# Mutating a minibinder against a DUF1795 protein

The target is a DUF1795 domain-containing protein from Bacillaceae.

Target sequence: MLDEVDRTNFNVLVESLPEEMTLDEYISLATSNTGFEYLSNENYTVDGQEWNEVVSLNHQEGTKLNQRTFMIGTDVYIFSYASLPENYDKHIEVFESITDSVAIQ

Starting minibinder: NEEEEELLALLIYLWIRYLILKRQFYTELGSAGGSRSEEERERLYRRYQRRLREHFEVIRALLRLYRRQFGGEDDEEFEEFEEYLEFLQ

Structure prediction before any mutation:
Amino acid sequence: MLDEVDRTNFNVLVESLPEEMTLDEYISLATSNTGFEYLSNENYTVDGQEWNEVVSLNHQEGTKLNQRTFMIGTDVYIFSYASLPENYDKHIEVFESITDSVAIQ
Amino acid sequence: NEEEEELLALLIYLWIRYLILKRQFYTELGSAGGSRSEEERERLYRRYQRRLREHFEVIRALLRLYRRQFGGEDDEEFEEFEEYLEFLQ
Repeated sequence: MLDEVDRTNFNVLVESLPEEMTLDEYISLATSNTGFEYLSNENYTVDGQEWNEVVSLNHQEGTKLNQRTFMIGTDVYIFSYASLPENYDKHIEVFESITDSVAIQ
Repeated sequence: NEEEEELLALLIYLWIRYLILKRQFYTELGSAGGSRSEEERERLYRRYQRRLREHFEVIRALLRLYRRQFGGEDDEEFEEFEEYLEFLQ
């Protein structure tokens, strides 16, 4: 078999912050001093919940990232999609569909 | 007082920076699993572990300074904060 290996990954992380902050404040800190190349940074809304999407390149690790984030109180929910840049387009729509379907009470 | 508030704000900021570094580590570790050799994954792991440890030690040093200058001997809340930081490590 001569197929290339596609190791696209996505995960969910929940973090509790020691103090409240706005989504924009959190994203500003999260994207500062990372050494990443940022391709886009946009807020959007799904069913009344504000989300942020950041697309970036981590040149140190050779990955392209899409991270979608929302906050409830001090809890931050981060959905991360990571791939080789050449494989990014292959599965990104699945990630987008999943995160667009998240229901929040 | 202003000095106590400034040091506490610095500690909280560094705590959030630590959490952000930790999320970056886990994101990249997941992506590296299938596309990288075991040697490359081990180097990634050691690199992030070193950065996380260095950051944690700065936080611990500042927390000890805060406690010395502004904490009481019976400040139970401060002890819980230290324990939480050690748990994160």

Every structure and binding outcome described here comes from prediction, and none has been measured.

## Helix 2 and the target's E61 loop

Round 1 makes R47→E in the binder's second helix, and the variant ranks about level with its parent, the starting design. R47 lies against the target's Q60 and forms a salt bridge with its E61. Glutamate has the wrong charge for that pairing and finds no lasting partner, while the binder's R23 picks up a contact with the target's L13. The salt bridge therefore seems dispensable, as exposed ion pairs often are when water competes for both charges. The mutation is not kept.

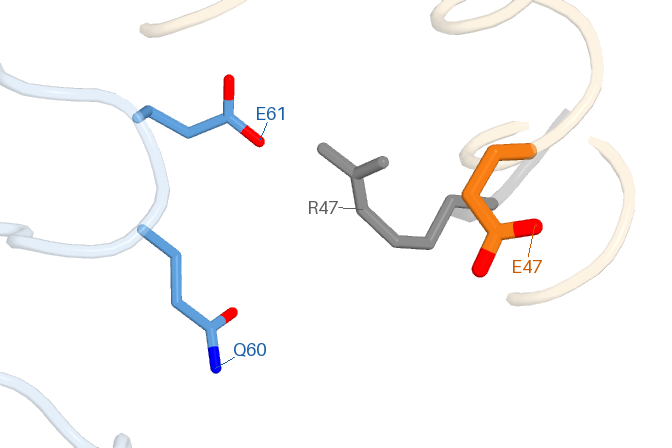
R47→E beside the target's Q60 and E61, with the old side chain in gray, the new one in orange and target residues in blue. Throughout, dashed lines are the polar contacts of just the one model drawn; the text counts only contacts that most of the models share.

## The middle of helix 1

In round 2, R23→H is expected to leave affinity about where it was. The arginine, midway along helix 1, hydrogen bonds to the target's Y26 and rests against that ring and I78. The shorter histidine keeps I78, meets L13 and hydrogen bonds to the target's N11 and S80 instead. The binder's T27 also gains a hydrogen bond to N11. This looks like an even trade on a mixed polar and greasy surface, and R23 stays.

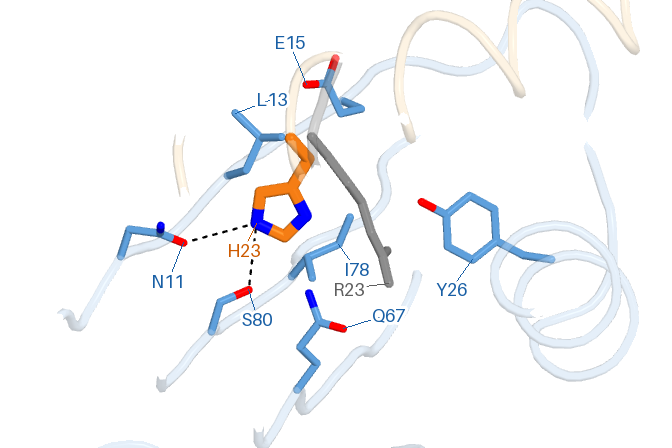
R23→H among target residues including N11, L13, Y26, I78 and S80.

Round 3 tries L19→I, with no real change in ranking. The binder's leucine only grazes the target's E15, S16 and L17, and isoleucine settles against E15. The two side chains match in size and hydrophobicity, and such a loose site probably cares little where the branch falls. The parent is unchanged.

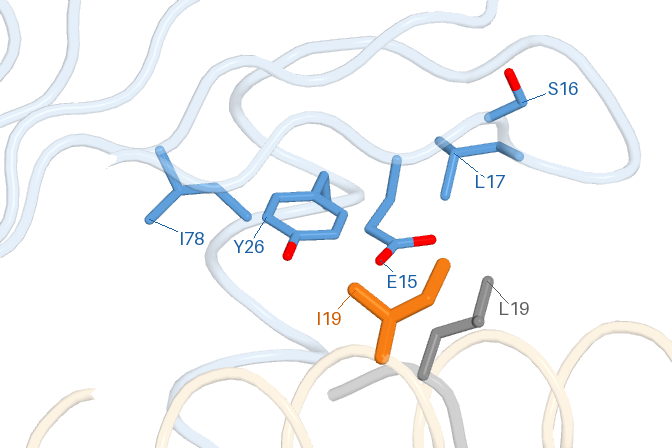
L19→I near the target's E15, S16 and L17.

Next, round 4's R17→Y is expected to bind about as well as the parent. The binder's arginine donates hydrogen bonds to the backbone of the target's L29 and S32. Tyrosine gives these up and lays its ring against L29. Either the nonpolar contact compensates or the position contributes little, and the mutation is left behind.

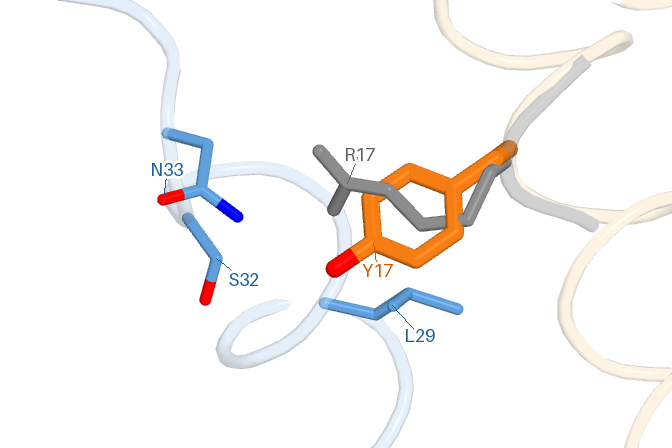
R17→Y with the target's L29, S32 and N33.

Round 5 pairs L19→K with G30→N, and the result is expected to be a weaker binder. In the parent, L19 skims the target's E15 to L17, and G30, farther along helix 1, only brushes the target's N9. The variant cannot be placed reliably on the target, so there are no new contacts to interpret. Lysine may bring an unwelcome charge, or asparagine may need room that glycine does not, but the pair cannot tell us which. Both are dropped.

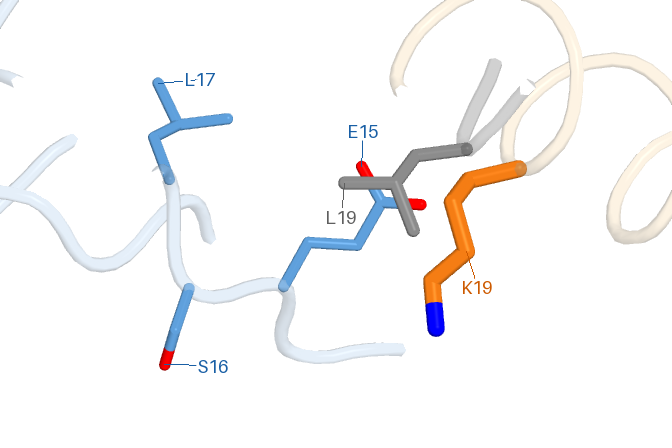
L19→K beside the target's E15, S16 and L17.

## The tip of helix 1 and its surroundings

For round 6, S35→K and L44→T together rank much the same as the parent. At the tip of helix 1, S35 sits against the target's R7, whereas lysine makes only glancing contact with R7 and G62. In helix 2, threonine replaces leucine's contact with the target's E61 with a hydrogen bond to the same residue. The effects may be small or may cancel, and neither mutation is carried forward.

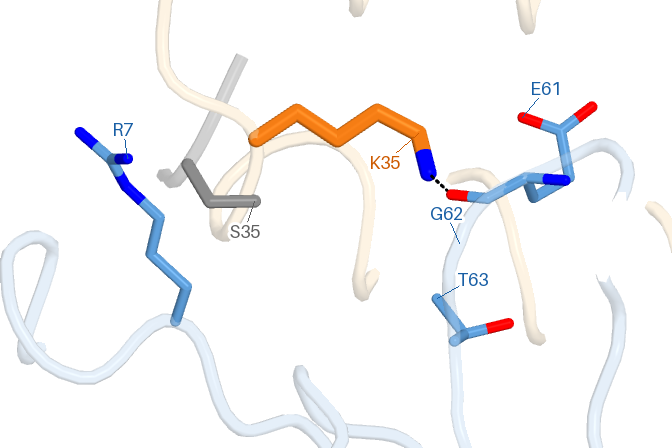
S35→K near the target's R7, E61, G62 and T63.

Round 7 combines G34→T and R47→K, which are expected to have little effect on affinity. Neither glycine nor threonine at binder position 34 holds a contact with the target. Lysine at 47 preserves the salt bridge to the target's E61 but loses the contact with Q60. This agrees with round 1, where even reversing the charge at 47 matters little. The starting design remains the parent.

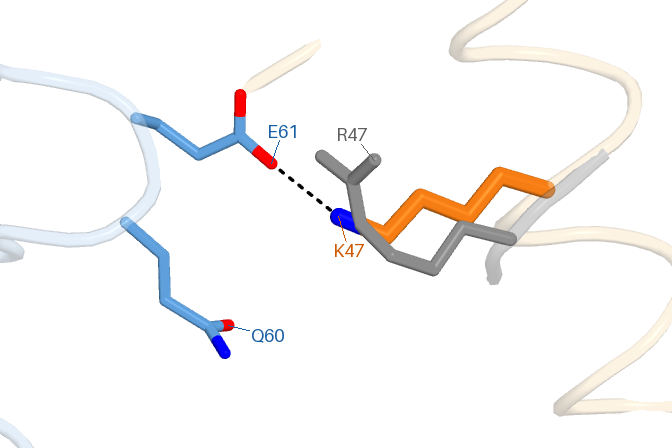
R47→K next to the target's Q60 and E61.

Round 8 introduces G34→A and R36→K, and the pair is expected to enhance affinity. Where glycine has no lasting contact, alanine's methyl group rests against the target's A82 and S83. In the loop after helix 1, lysine retains arginine's salt bridge to the target's E61 and adds a backbone hydrogen bond with R7.

The binder also shifts on the target. Its L19, R23 and T27 gain contacts with the target's L17, L13 and L65, respectively. In exchange, its Y13 leaves the target's L29, its R17 loses the bond to S32, and its E28 leaves E61. Alanine favors a helix more than glycine does and could help seat the tip, though this round cannot divide the credit between the mutations. The double mutant becomes the parent.

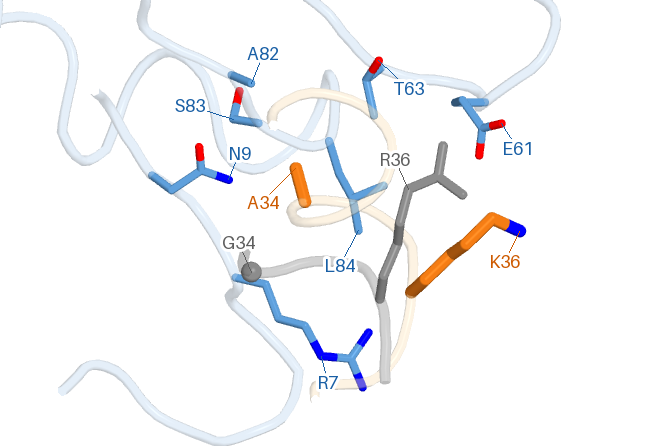
G34→A and R36→K near the target's R7, E61, A82 and S83, with the old binder laid onto the new pose.

With G30→L and K36→E, round 9 ranks worse than this parent. Glycine lightly touches the target's N9 and A82, while the bulkier leucine presses on N9 and N11. Glutamate at 36 loses both the E61 salt bridge and the backbone bond to R7, and merely grazes the target's V5.

The pose moves, with the binder's Y13 and R17 regaining their starting contacts, its L19 leaving the target's L17, and its T27 leaving L65 and Q67. Repulsion from E61 and crowding at position 30 are both plausible causes. Neither mutation is kept.

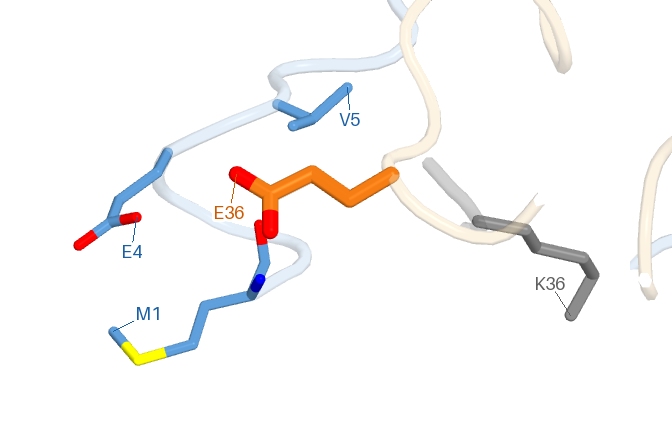
K36→E near the target's M1, E4 and V5, with the old binder laid onto the new pose.

In round 10, R23→N with A34→L is expected to reduce affinity. Asparagine still touches the target's L13 and I78, but it gives up arginine's contacts with Y26 and A30, including the hydrogen bond to Y26. Leucine does not take over alanine's place against the target's A82 and S83, and only brushes E4.

The binder again shifts toward its starting contacts, losing the grip of L19 on the target's L17 and of T27 on L65 and Q67. Leucine may be too large for the spot and asparagine too short, but their effects are not separated. The parent stands.

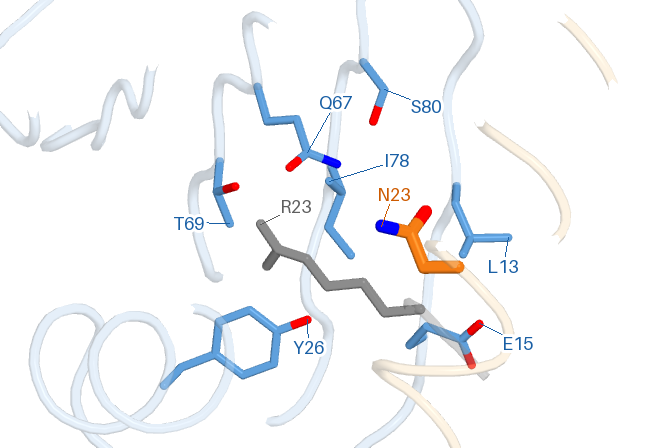
R23→N among target residues including L13, Y26 and I78.

Round 11 makes A34→S alone, and this is expected to be a far weaker binder. Serine adds only a hydroxyl, yet the contact with the target's A82 and S83 disappears and nothing replaces it. Of the residues seen at binder position 34, only alanine makes that contact, which suggests a preference for a small, nonpolar helix former. The size of the drop is harder to explain, since glycine and threonine also lack the contact and rank alike in the earlier background. A34 is retained.

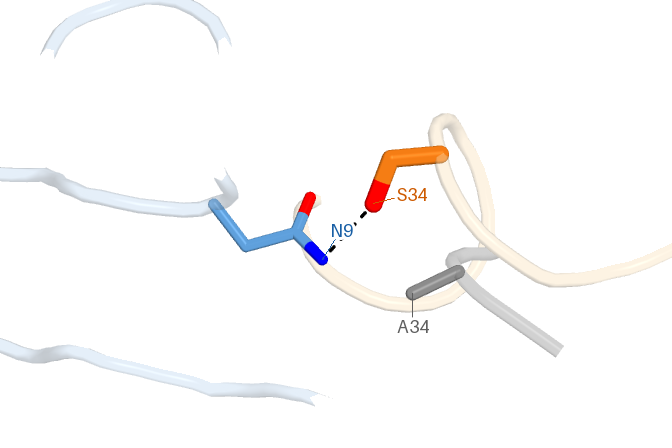
A34→S near the target's N9, with the old binder laid onto the new pose.

## Helix 1 from the P18 loop to the sheet

Round 12 brings in I16→Y and R23→I, and the variant ranks far worse. In the parent, I16 nestles against the target's P18, E19 and M21, while R23 spans L13, Y26, A30 and I78 and hydrogen bonds to Y26. No trustworthy pose emerges for the variant. Tyrosine may be too bulky for the loop, and isoleucine cannot supply the hydrogen bonding that both arginine and histidine offer at 23. Either could be responsible, and both are discarded.

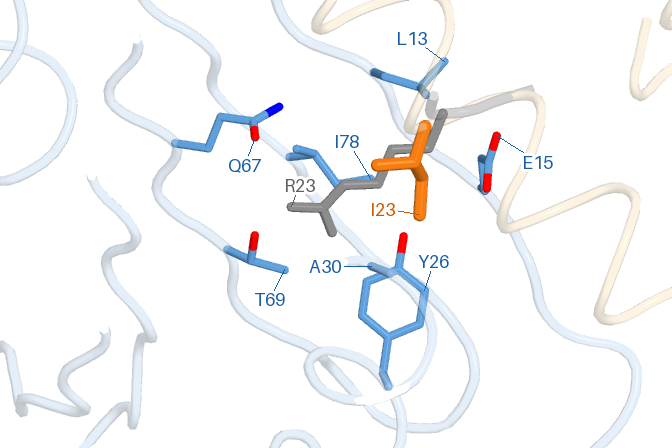
R23→I near the target's L13, Y26, A30 and I78, with the variant laid onto the earlier design's pose.

T27→I and K36→E, in round 13, are expected to reduce affinity. The binder's threonine touches the target's F36 and L65 and hydrogen bonds to Q67. Isoleucine has no hydroxyl and, in a shifted pose, lies against the target's N9, N11, S80 and A82. Glutamate at 36 again abandons R7 and E61 for V5, and the binder's S31 loses its hydrogen bond to the target's T63.

Both variants carrying K36→E rank worse, which casts suspicion on the charge reversal, although it is never tested alone. The round 8 design remains the parent.

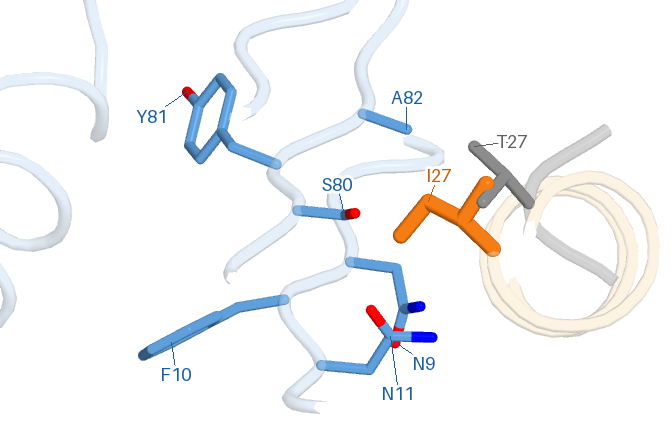
T27→I beside the target's N9, N11, S80 and A82, with the old binder laid onto the new pose.

Round 14 tries I12→R, which is expected to make a far stronger binder. Early in helix 1, isoleucine touches the target's P18 and E19, whereas arginine keeps only P18. The binder's R23 and T27 also lose their contacts with the target's L13 and L65.

These contacts do not account for the gain, and no new salt bridge appears. One possibility is that arginine's long stem still covers the proline while its positive charge suits this acidic target. The mutation is kept, giving a new parent.

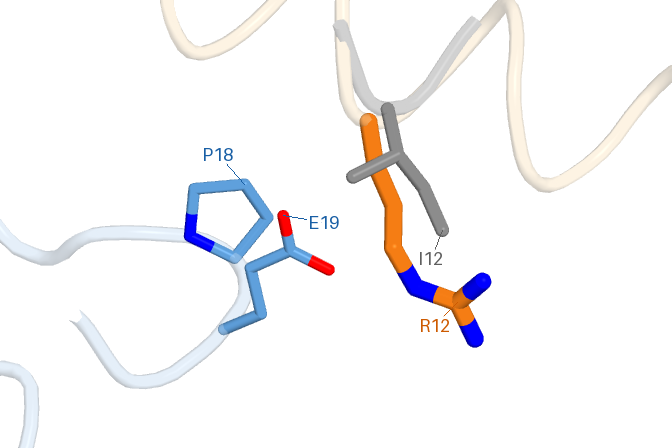
I12→R beside the target's P18 and E19.

## An outer loop and the edge by the target's E15

In round 15, E73→G ranks about even with that parent. The position lies in a binder loop away from the interface, and neither residue holds a contact with the target. Removing the charge and loosening the backbone there appear to matter little, so E73 stays.

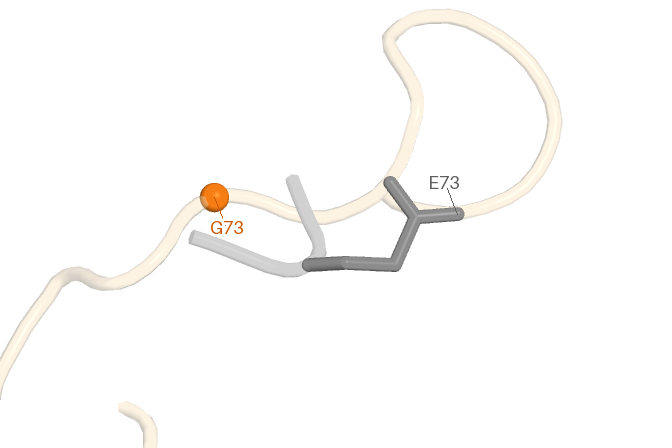
E73→G, with the old binder laid onto the new pose and no target residue close enough to draw.

Round 16 makes K22→H, with essentially no expected change in affinity. The lysine in helix 1 only skims the target's L13 and E15, while histidine sits against L13 and hydrogen bonds to E15. The binder's W15 also gains a hydrogen bond to the backbone of the target's S16, its R23 a backbone bond with E15, and its Y26 a contact with L13. Its I16 loses touch with the target's E19. A busier interface does not necessarily rank better, perhaps because new hydrogen bonds must replace bonds to water. The mutation is not kept.

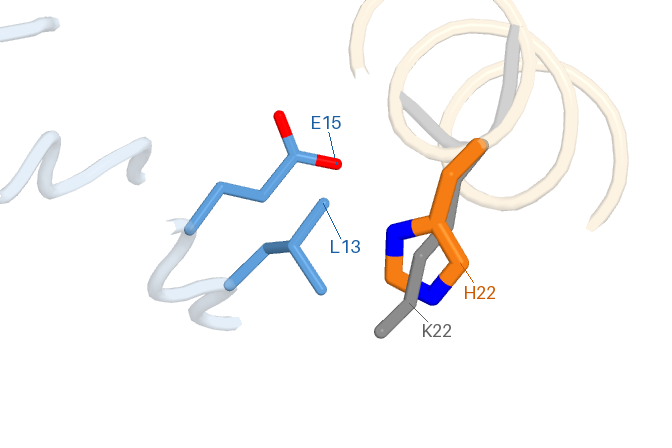
K22→H beside the target's L13 and E15.

## What this target wants from a binder

The best design is the one from round 14, carrying I12→R, G34→A and R36→K. It ranks far better than the start, and its interface is predicted with confidence.

Final sequence: NEEEEELLALLRYLWIRYLILKRQFYTELGSAGASKSEEERERLYRRYQRRLREHFEVIRALLRLYRRQFGGEDDEEFEEFEEYLEFLQ

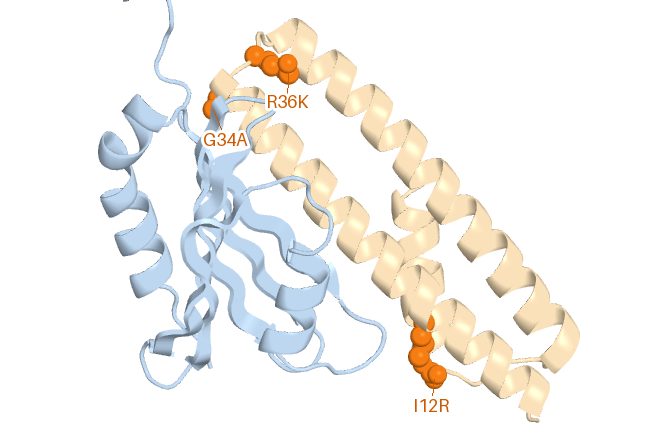
The final complex, with the target in pale blue, the binder in pale orange and side chains that differ from the start as orange spheres.

The predictions favor an interface carried by helix 1 and the loop just after it. At one end, the binder's R12, W15 and I16 gather around the target's P18, and arginine is strongly preferred to isoleucine at 12. In the middle, the hydrophobic L19 meets the target's E15 and L17, and I20 covers its Y26, L29 and A30. Position 23 appears to suit a side chain that both covers the target's I78 and hydrogen bonds, as arginine and histidine do. Small hydroxyl residues follow, with T27 bonding to the target's Q67, S31 to N58 and T63, and S35 to E61.

At the tip, the predictions favor alanine at 34, against the target's S83, and a positive residue at 36, facing E61. Glycines at 30 and 33 sit where the binder's backbone hydrogen bonds to the target's N9 and R7. Binder positions 17, 47 and 73 tolerate the changes tried.

The clearest thing to avoid is serine at 34. Glutamate at 36, larger residues at 30, leucine at 34, lysine at 19, tyrosine at 16, isoleucine at 27, and asparagine or isoleucine at 23 also appear in designs predicted to bind more weakly, though each is tested only alongside another mutation.